The target was a polymerase nucleotidyl transferase domain-containing protein.

Target sequence: MPVRSLNSSVLKWPDKEAAVLSLLEWTKEIVKNRDDIVKVGYFGSYARGDWGVGSDLDIIVIVKKSEIPFDKRSAEWDTEGISVPVDLLVYTEEEYENMKTSNSGFCRAIEKEVEWIYPY

Starting nanobody, numbered sequentially: QVQLVESGGGLVQAGGSLRLSCGASGTIFRLSAMGWYRQASGKQRELVASITPFDVIEYADSVKGRFTISRDNAKNTVYLQMNSLKPEDTAVYYCKAEYRTTHYSPDYWGQGTQVTVSS

Modelled complex:
Amino acid sequence: MPVRSLNSSVLKWPDKEAAVLSLLEWTKEIVKNRDDIVKVGYFGSYARGDWGVGSDLDIIVIVKKSEIPFDKRSAEWDTEGISVPVDLLVYTEEEYENMKTSNSGFCRAIEKEVEWIYPY
Amino acid sequence: QVQLVESGGGLVQAGGSLRLSCGASGTIFRLSAMGWYRQASGKQRELVASITPFDVIEYADSVKGRFTISRDNAKNTVYLQMNSLKPEDTAVYYCKAEYRTTHYSPDYWGQGTQVTVSS
């Protein structure tokens, strides 16, 4: 795709540092209002360094507990402040620990590449 | 590459004040923990003060209440306000940027600025 054929939104796509900074600022806001956040991180193409224009930022949040079913949790979170599209996963601490001890392929992939930004 | 440039060192009488500045080039400043370390002649380099991207601040016990760290993200600059200086504060002061990742934590250091406190 030639650069001159891109629309203005594509020409303004944030670099990795800008996207991660917006995640950091978003994280500051959520931990200000909640005491149940255990970890926040990103994985996927941004963590690997192979992101590009149009890449989603894959975010993982670990919370202490949740009464909301896993498949409905992401809808409860407002990610509008993050500068790129977001794929959000929200696990409880117990759920994430169980995934780690069961050696799931998905959890192994996350653990290999995740960058935890909170806590610092 | 990140480059860190310290300024504001010099000679001052005991009880006086200095303000150190550290300007960062490059793009990781706001994602990094920024810190001031010092090394007196013949001694190991020691932490003086640090500030994380989440604005969590830590001070060495020897400087608490006298020194203040702050950061200006718009200017990519971290400051160390040093008040009530003592001869034992004499050292080379180094700025450090620590960009922590889960798997790798590169450190970037400045060249240092001399602070000398005369009695």
């Amino acid at each position: 795709m030639p650069v001159r054929s891109l629309n203005s939104s594509v020409l303004k796509w944030p670099d990795k540092e800008a996207a991660v900074l917006s995640l950091l600022e978003w994280t500051k806001e959520i931990v200000k209002n909640r005491d149940d956040i255990v970890k926040v991180g990103y994985f996927g193409s941004y963590a690997r360094g192979d992101w590009g224009v149009g890449s989603d930022l894959d975010i993982i949040v670990i919370v202490k507990k949740s009464e909301i079913p896993f498949d409905k949790r992401s809808a409860e979170w407002d990610t509008e402040g993050i500068s790129v599209p977001v794929d959000l996963l929200v696990y409880t601490e117990e759920e994430y620990e169980n995934m780690k001890t069961s050696n799931s392929g998905f959890c192994r992939a996350i653990e290999k590449e995740v960058e935890w930004i909170y806590p610092y | 590459q990140v480059q860190l440039v310290e300024s504001g060192g010099g000679l001052v009488q005991a009880g006086g004040s200095l303000r150190l500045s550290c300007g960062a080039s490059g793009t990781i400043f706001r994602l990094s923990a920024m810190g001031w370390y010092r090394q007196a002649s013949g001694k190991q380099r020691e932490l003086v003060a640090s500030i994380t991207p989440f604005d969590v601040i830590e001070y060495a016990d020897s400087v608490k209440g006298r020194f203040t760290i702050s950061r200006d993200n718009a200017k990519n600059t971290v400051y160390l306000q040093m008040n009530s200086l003592k001869p034992e504060d004499t050292a080379v002061y180094y700025c450090k940027a620590e960009y922590r990742t889960t798997h790798y934590s590169p450190d970037y250091w400045g060249q240092g600025t001399q602070v000398t406190v005369s009695s």

All structures and effects here came from computational prediction, so real binding may differ.

Predicted binding after mutating the binder's Thr52 to Asp improved, making this variant the current lead. Both side chains sat in CDR2 against target Tyr120, so the contacts did not explain the gain.

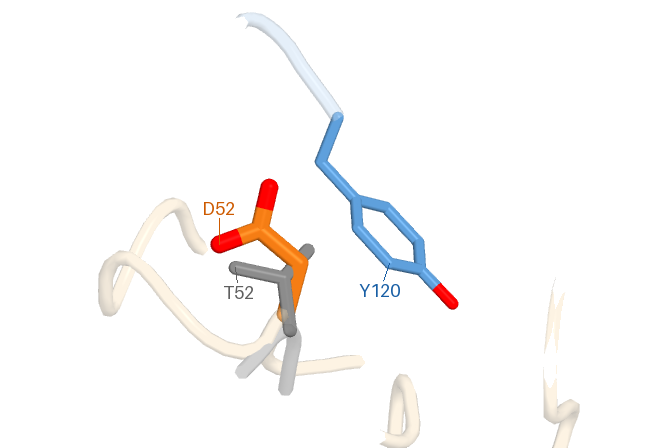
Thr52 to Asp beside target Tyr120, with the old side chain gray, the new one orange and the target blue. Only one of the repeated predictions is pictured each time, with dashes for its possible hydrogen bonds; only those that persist from model to model count as bonds in the text.

The variant combining Arg30 to Ile, Phe54 to Ile and Arg100 to Leu was predicted to be strongly affinity-reducing, with no reliable placement on the target. The arginines had rested on target Leu21 and Tyr120, respectively, while Phe54 had nestled among target Leu24, Thr27, Lys28, Ile117, Tyr118 and Tyr120. Losing that ring was a plausible cause, though not isolated.

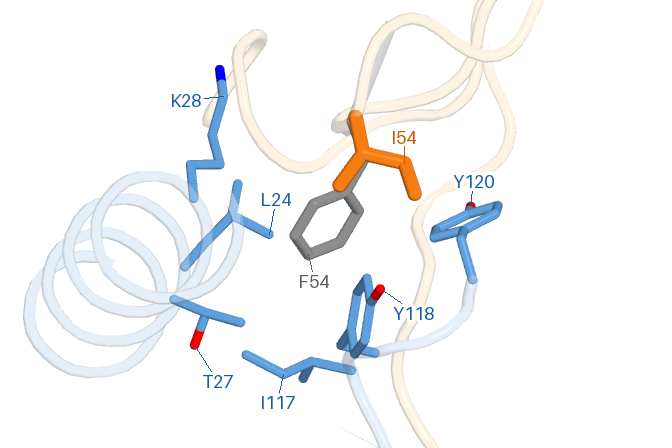
Phe54 to Ile, overlaid on the earlier pose near target Leu24 and Tyr118.

When Leu31 to Tyr, Phe54 to Trp and Thr101 to Arg were introduced, modelled binding became much looser. Leu31 in CDR1 had touched target Val20 and Leu21, and Thr101 had only grazed target Glu115. The larger aromatics may have crowded the target helix, but the new pose was too uncertain to tell.

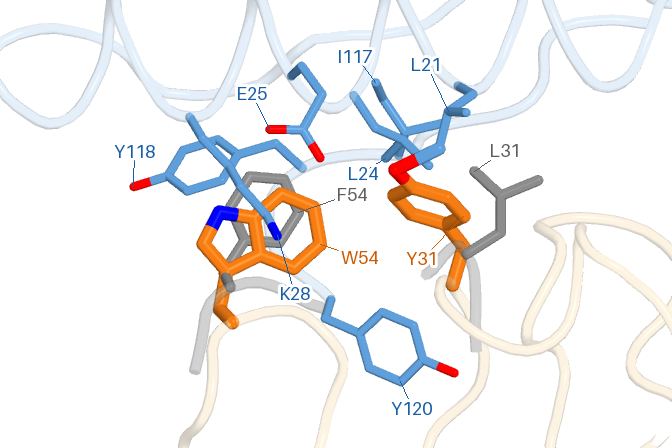
Phe54 to Trp and Leu31 to Tyr near target Leu21, Leu24 and Tyr118.

Versus the current lead, the Asp55 to Glu, Arg100 to Val and Thr102 to Tyr variant was expected to bind far more weakly. No dependable complex emerged. Asp55 had merely brushed target Lys28, so likelier losses were Arg100's packing and the hydrogen bonds from Thr102 in CDR3 to target Val114 and Glu115.

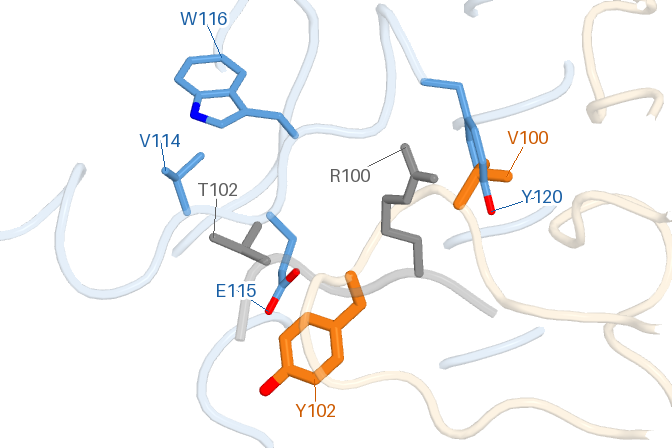
Thr102 to Tyr and Arg100 to Val, overlaid on the earlier pose near target Glu115 and Tyr120.

The binder bearing Ala33 to Asp, Pro53 to Val and Phe54 to Arg badly underperformed the current lead in prediction, finding no clear pose. Each original residue had touched target Tyr120, and Pro53 had also lain against target Leu24. New charges probably suited this largely nonpolar patch poorly.

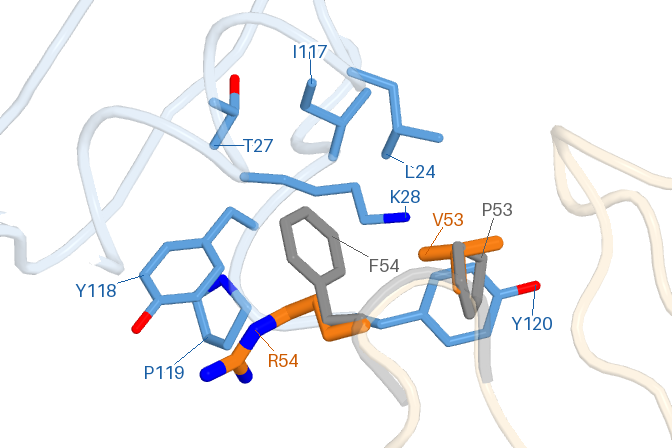
Phe54 to Arg and Pro53 to Val, overlaid on the earlier pose near target Leu24 and Tyr120.

Computed binding after Arg30 to Val, Leu31 to His and Asp52 to Tyr fell sharply, leaving the geometry unresolved. Polar histidine may have been a poor partner for target Val20 and Leu21, and tyrosine may have needed more room than Asp52 had beside target Tyr120.

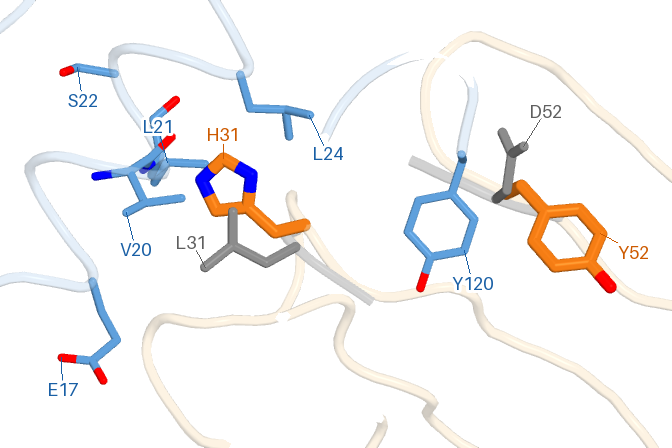
Leu31 to His and Asp52 to Tyr, overlaid on the earlier pose near target Leu21 and Tyr120.

Together, Leu31 to Ile, Pro53 to Trp and Arg100 to Gln greatly reduced predicted affinity, without a trustworthy pose. Pro53 had hydrogen-bonded through its backbone to target Lys28, and replacing its compact, rigid ring could have reshaped CDR2.

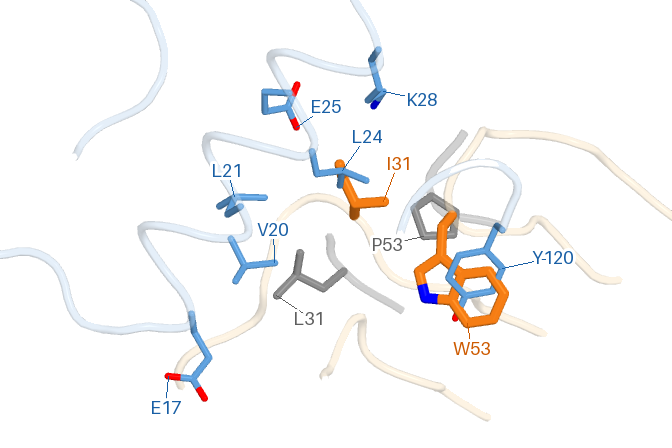
Pro53 to Trp and Leu31 to Ile, overlaid on the earlier pose near target Leu21, Leu24 and Lys28.

Introducing Arg30 to Gly, Asp52 to Ser and Phe54 to His gave much looser modelled binding and no settled complex. Glycine removed the side chain that had covered target Leu21. Histidine kept a ring at binder position 54, but perhaps one too small and polar for target Leu24 and Ile117.

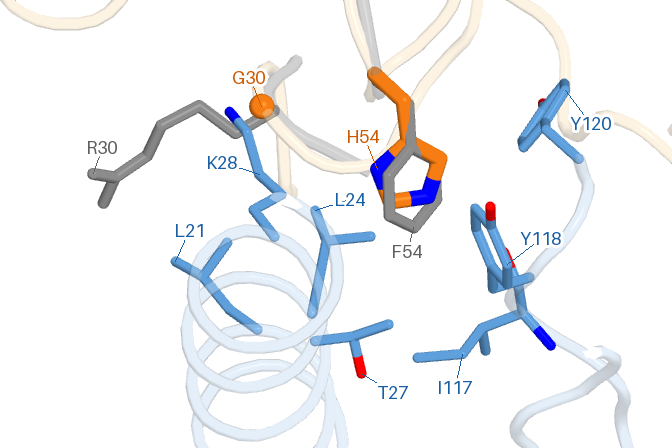
Phe54 to His and Arg30 to Gly, overlaid on the earlier pose near target Leu21, Leu24 and Ile117.

Against the current lead, the Arg30 to Tyr, Leu31 to Pro and Ser32 to Arg variant was predicted to be by far the weaker binder. Its placement was unreliable. Ser32 had hardly touched target Tyr120, but proline restricts the backbone and may have distorted the CDR1 stretch facing target Val20 and Leu21.

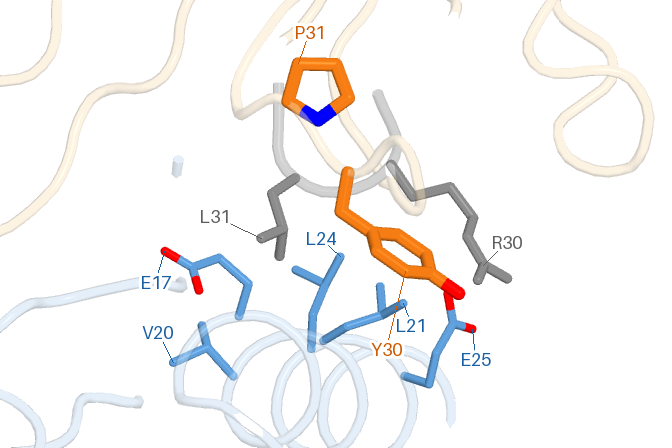
Arg30 to Tyr and Leu31 to Pro, overlaid on the earlier pose near target Val20 and Leu21.

The binder carrying Phe54 to Ile, Glu98 to Asp and Tyr99 to His fell far short of the current lead in prediction, with no convincing pose. Glu98 had bonded to target Tyr120 through its backbone, which Asp could in principle do too, and Tyr99 had made little contact. That cast suspicion on the missing phenyl ring.

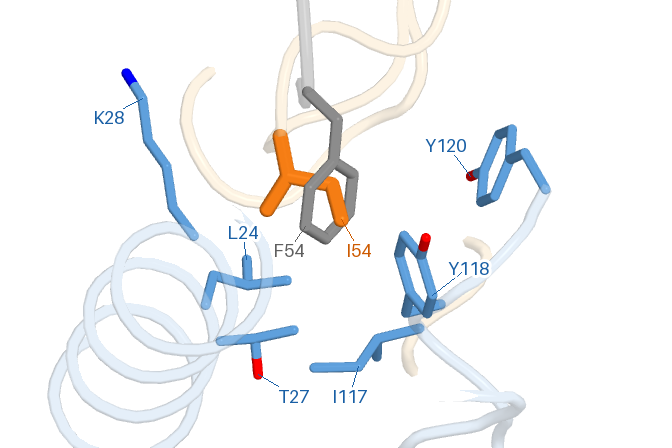
Phe54 to Ile near target Leu24, Ile117 and Tyr118.

Expected binding after Ser32 to Val, Phe54 to Val and Thr101 to Ser was greatly reduced, and the docking was uncertain. Ser32 and Thr101 had been marginal contacts, so the simplest inference was that valine at 54 could not bridge the target's helix and strand.

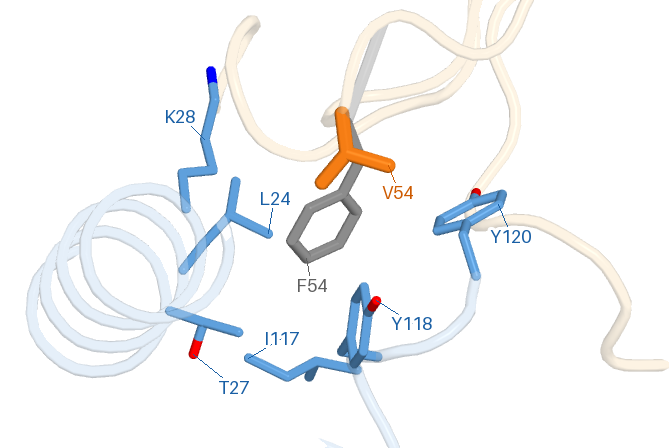
Phe54 to Val, overlaid on the earlier pose near target Leu24 and Tyr118.

The Leu31 to Gly, Arg100 to Asn and Thr102 to Gly variant was computed to be severely affinity-reducing and could not be placed reliably. It trimmed side chains that had met target Val20, Leu21, Tyr120 and Glu115, and the glycines may also have made the loops floppier.

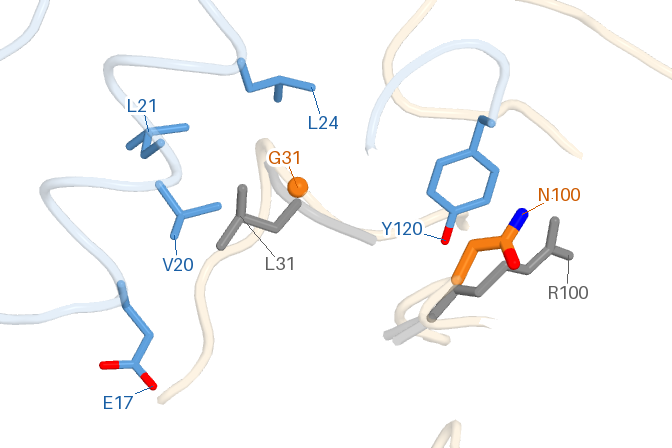
Leu31 to Gly and Arg100 to Asn, overlaid on the earlier pose near target Leu21 and Tyr120.

With Tyr99 to Arg, Thr101 to Gly and Pro106 to Leu, predicted binding became much tighter, and these CDR3 mutations joined Asp52 in the current lead. Where Tyr99 had skimmed target Tyr120, Arg99 formed a salt bridge with target Glu17. Gly101 only grazed target Glu115, and position 106 had no steady contact before or after.

Elsewhere, Arg100 gained a backbone hydrogen bond to target Tyr120, Thr102 settled against target Trp116, and Tyr104 met target Glu115. A like-charge encounter between binder Arg71 and target Lys28 also disappeared. The salt bridge was an attractive explanation, but loop reshaping by the other mutations could have contributed.

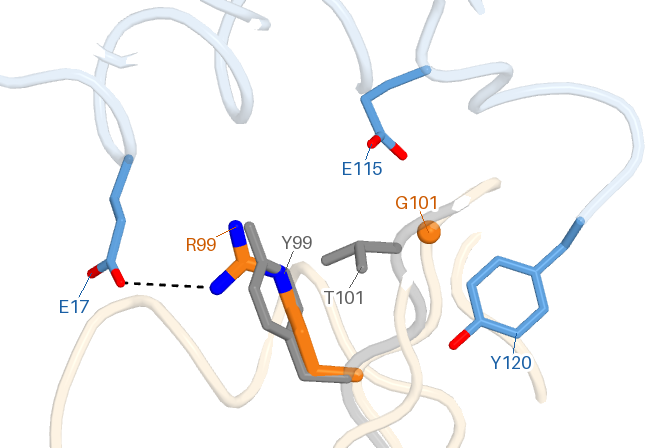
Tyr99 to Arg and Thr101 to Gly with target Glu17, Glu115 and Tyr120.

Versus this new lead, the Arg30 to Val, Leu31 to Phe and Arg100 to Trp variant was expected to bind far more weakly. Leu31 had by then fitted against target Val20, Leu21 and Leu24, with Arg100 along target Tyr120. Rigid aromatics may have fitted worse, though no credible pose showed how.

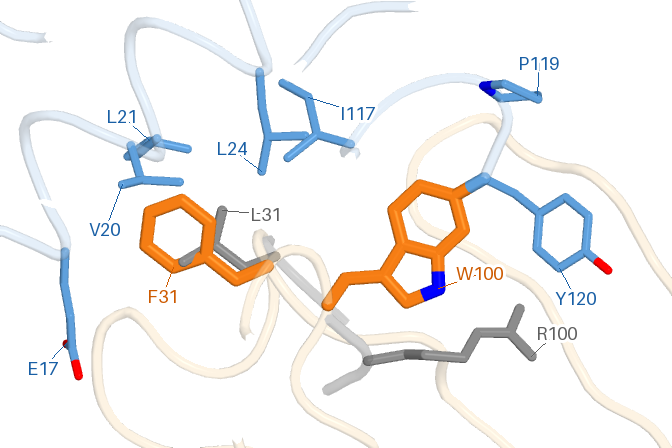
Leu31 to Phe and Arg100 to Trp near target Val20, Leu24 and Tyr120.

The binder bearing Pro53 to Trp, Thr102 to Lys and His103 to Leu heavily underperformed the current lead in the model, with no defined pose. Thr102 had hydrogen-bonded to the target backbone at Trp116, and His103 at Lys112 and Val114. Leucine's side chain cannot make such bonds, and lysine was probably too long, though the tryptophan could also have been responsible.

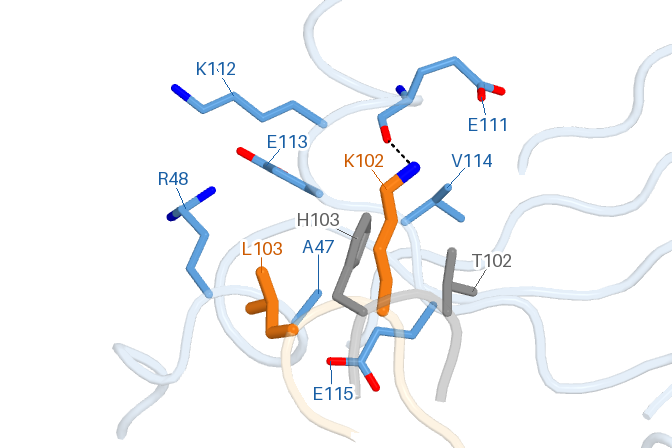
Thr102 to Lys and His103 to Leu near target Lys112, Val114 and Glu115.

Modelled binding after Arg30 to Gln, Ser32 to Met and Val56 to Thr improved, and this variant became the current lead. Gln30 kept the packing against target Leu21, while neither Met32 nor Thr56 made steady contact. Binder Ile28 newly reached target Glu17 and Leu21, and His103 reached target Glu113. Meanwhile, target Tyr120 lost its packing with Phe54 and its hydrogen bonds to the Ala33 and Glu98 backbones. The gain may have reflected a small repositioning, attributable to no single mutation.

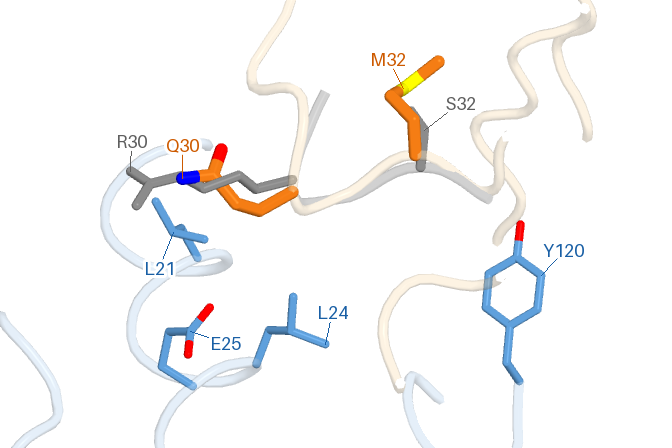
Arg30 to Gln and Ser32 to Met near target Leu21 and Tyr120.

The lone mutation Thr102 to Ile was predicted to be strongly affinity-reducing. Isoleucine touched target Glu113 and Glu115 and kept its backbone bond to the latter, but lost the packing and hydrogen bond with target Trp116. Neighbouring His103 also lost its hold on target Lys112, Glu113 and Val114. Since both side chains are beta-branched, this suggested that threonine's hydroxyl and smaller size held CDR3 against the target strand.

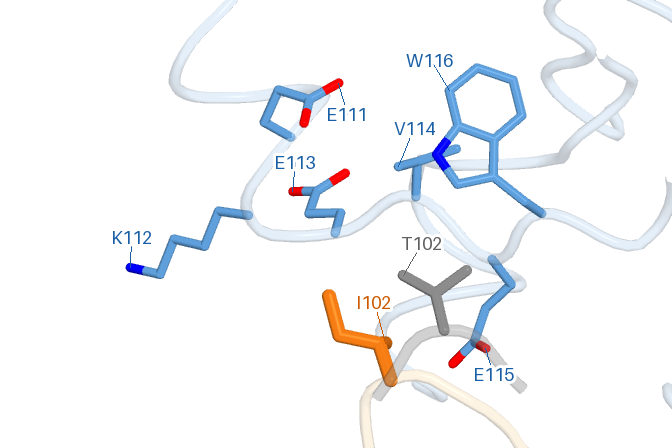
Thr102 to Ile beside target Glu113, Glu115 and Trp116.

Introducing Asp52 to Thr, Pro53 to Glu and Thr102 to Val gave much looser computed binding, in a different pose. Binder positions 52 and 53 lost steady contact with the target, and Val102 kept only the backbone bond to target Glu115. Valine resembles threonine without the hydroxyl, which fitted the previous inference, although the CDR2 mutations confounded the comparison.

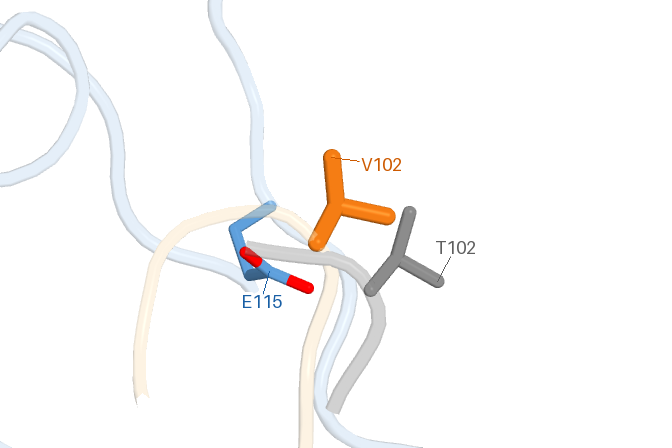
Thr102 to Val beside target Glu115, with the old binder overlaid on the new pose.

The best design carried Arg30 to Gln, Ser32 to Met, Thr52 to Asp, Val56 to Thr, Tyr99 to Arg, Thr101 to Gly and Pro106 to Leu. It had a confidently modelled interface and was predicted to bind far better than the start.

Final sequence: QVQLVESGGGLVQAGGSLRLSCGASGTIFQLMAMGWYRQASGKQRELVASIDPFDTIEYADSVKGRFTISRDNAKNTVYLQMNSLKPEDTAVYYCKAERRGTHYSLDYWGQGTQVTVSS

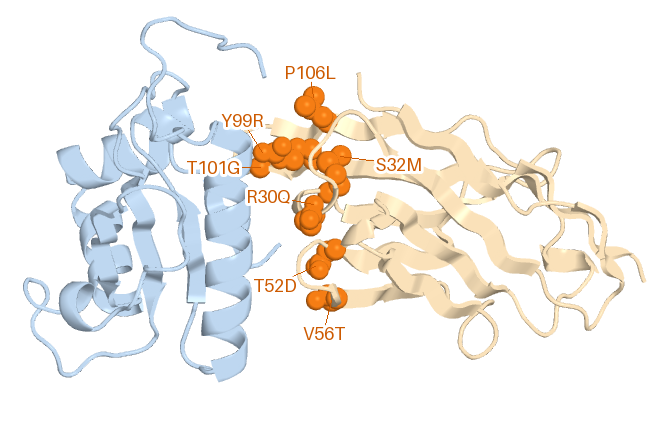
The final complex, with the target pale blue, the binder pale orange and side chains differing from the start as orange spheres.

Overall, the predictions favored a nonpolar centre of binder Leu31, Pro53 and Phe54, covering the target helix around Leu21 and Leu24 and reaching across to target Ile117 and Tyr118. Binder Ala33, Asp52 and Arg100 surrounded target Tyr120, with Asp preferred over Thr at 52. In CDR3, they favored a positive Arg99 opposite target Glu17, accompanied by Gly101 and Leu106, and hydrogen-bonding Thr102 and His103 along the target backbone. Binder positions 30, 32 and 56 had room for change, accepting Gln, Met and Thr together.

The clearest thing to avoid was trading Thr102's hydroxyl for a larger nonpolar group. Every variant altering Leu31, Pro53, Phe54 or Arg100 also fared far worse in prediction, so those are best kept, although each was only ever changed alongside other mutations.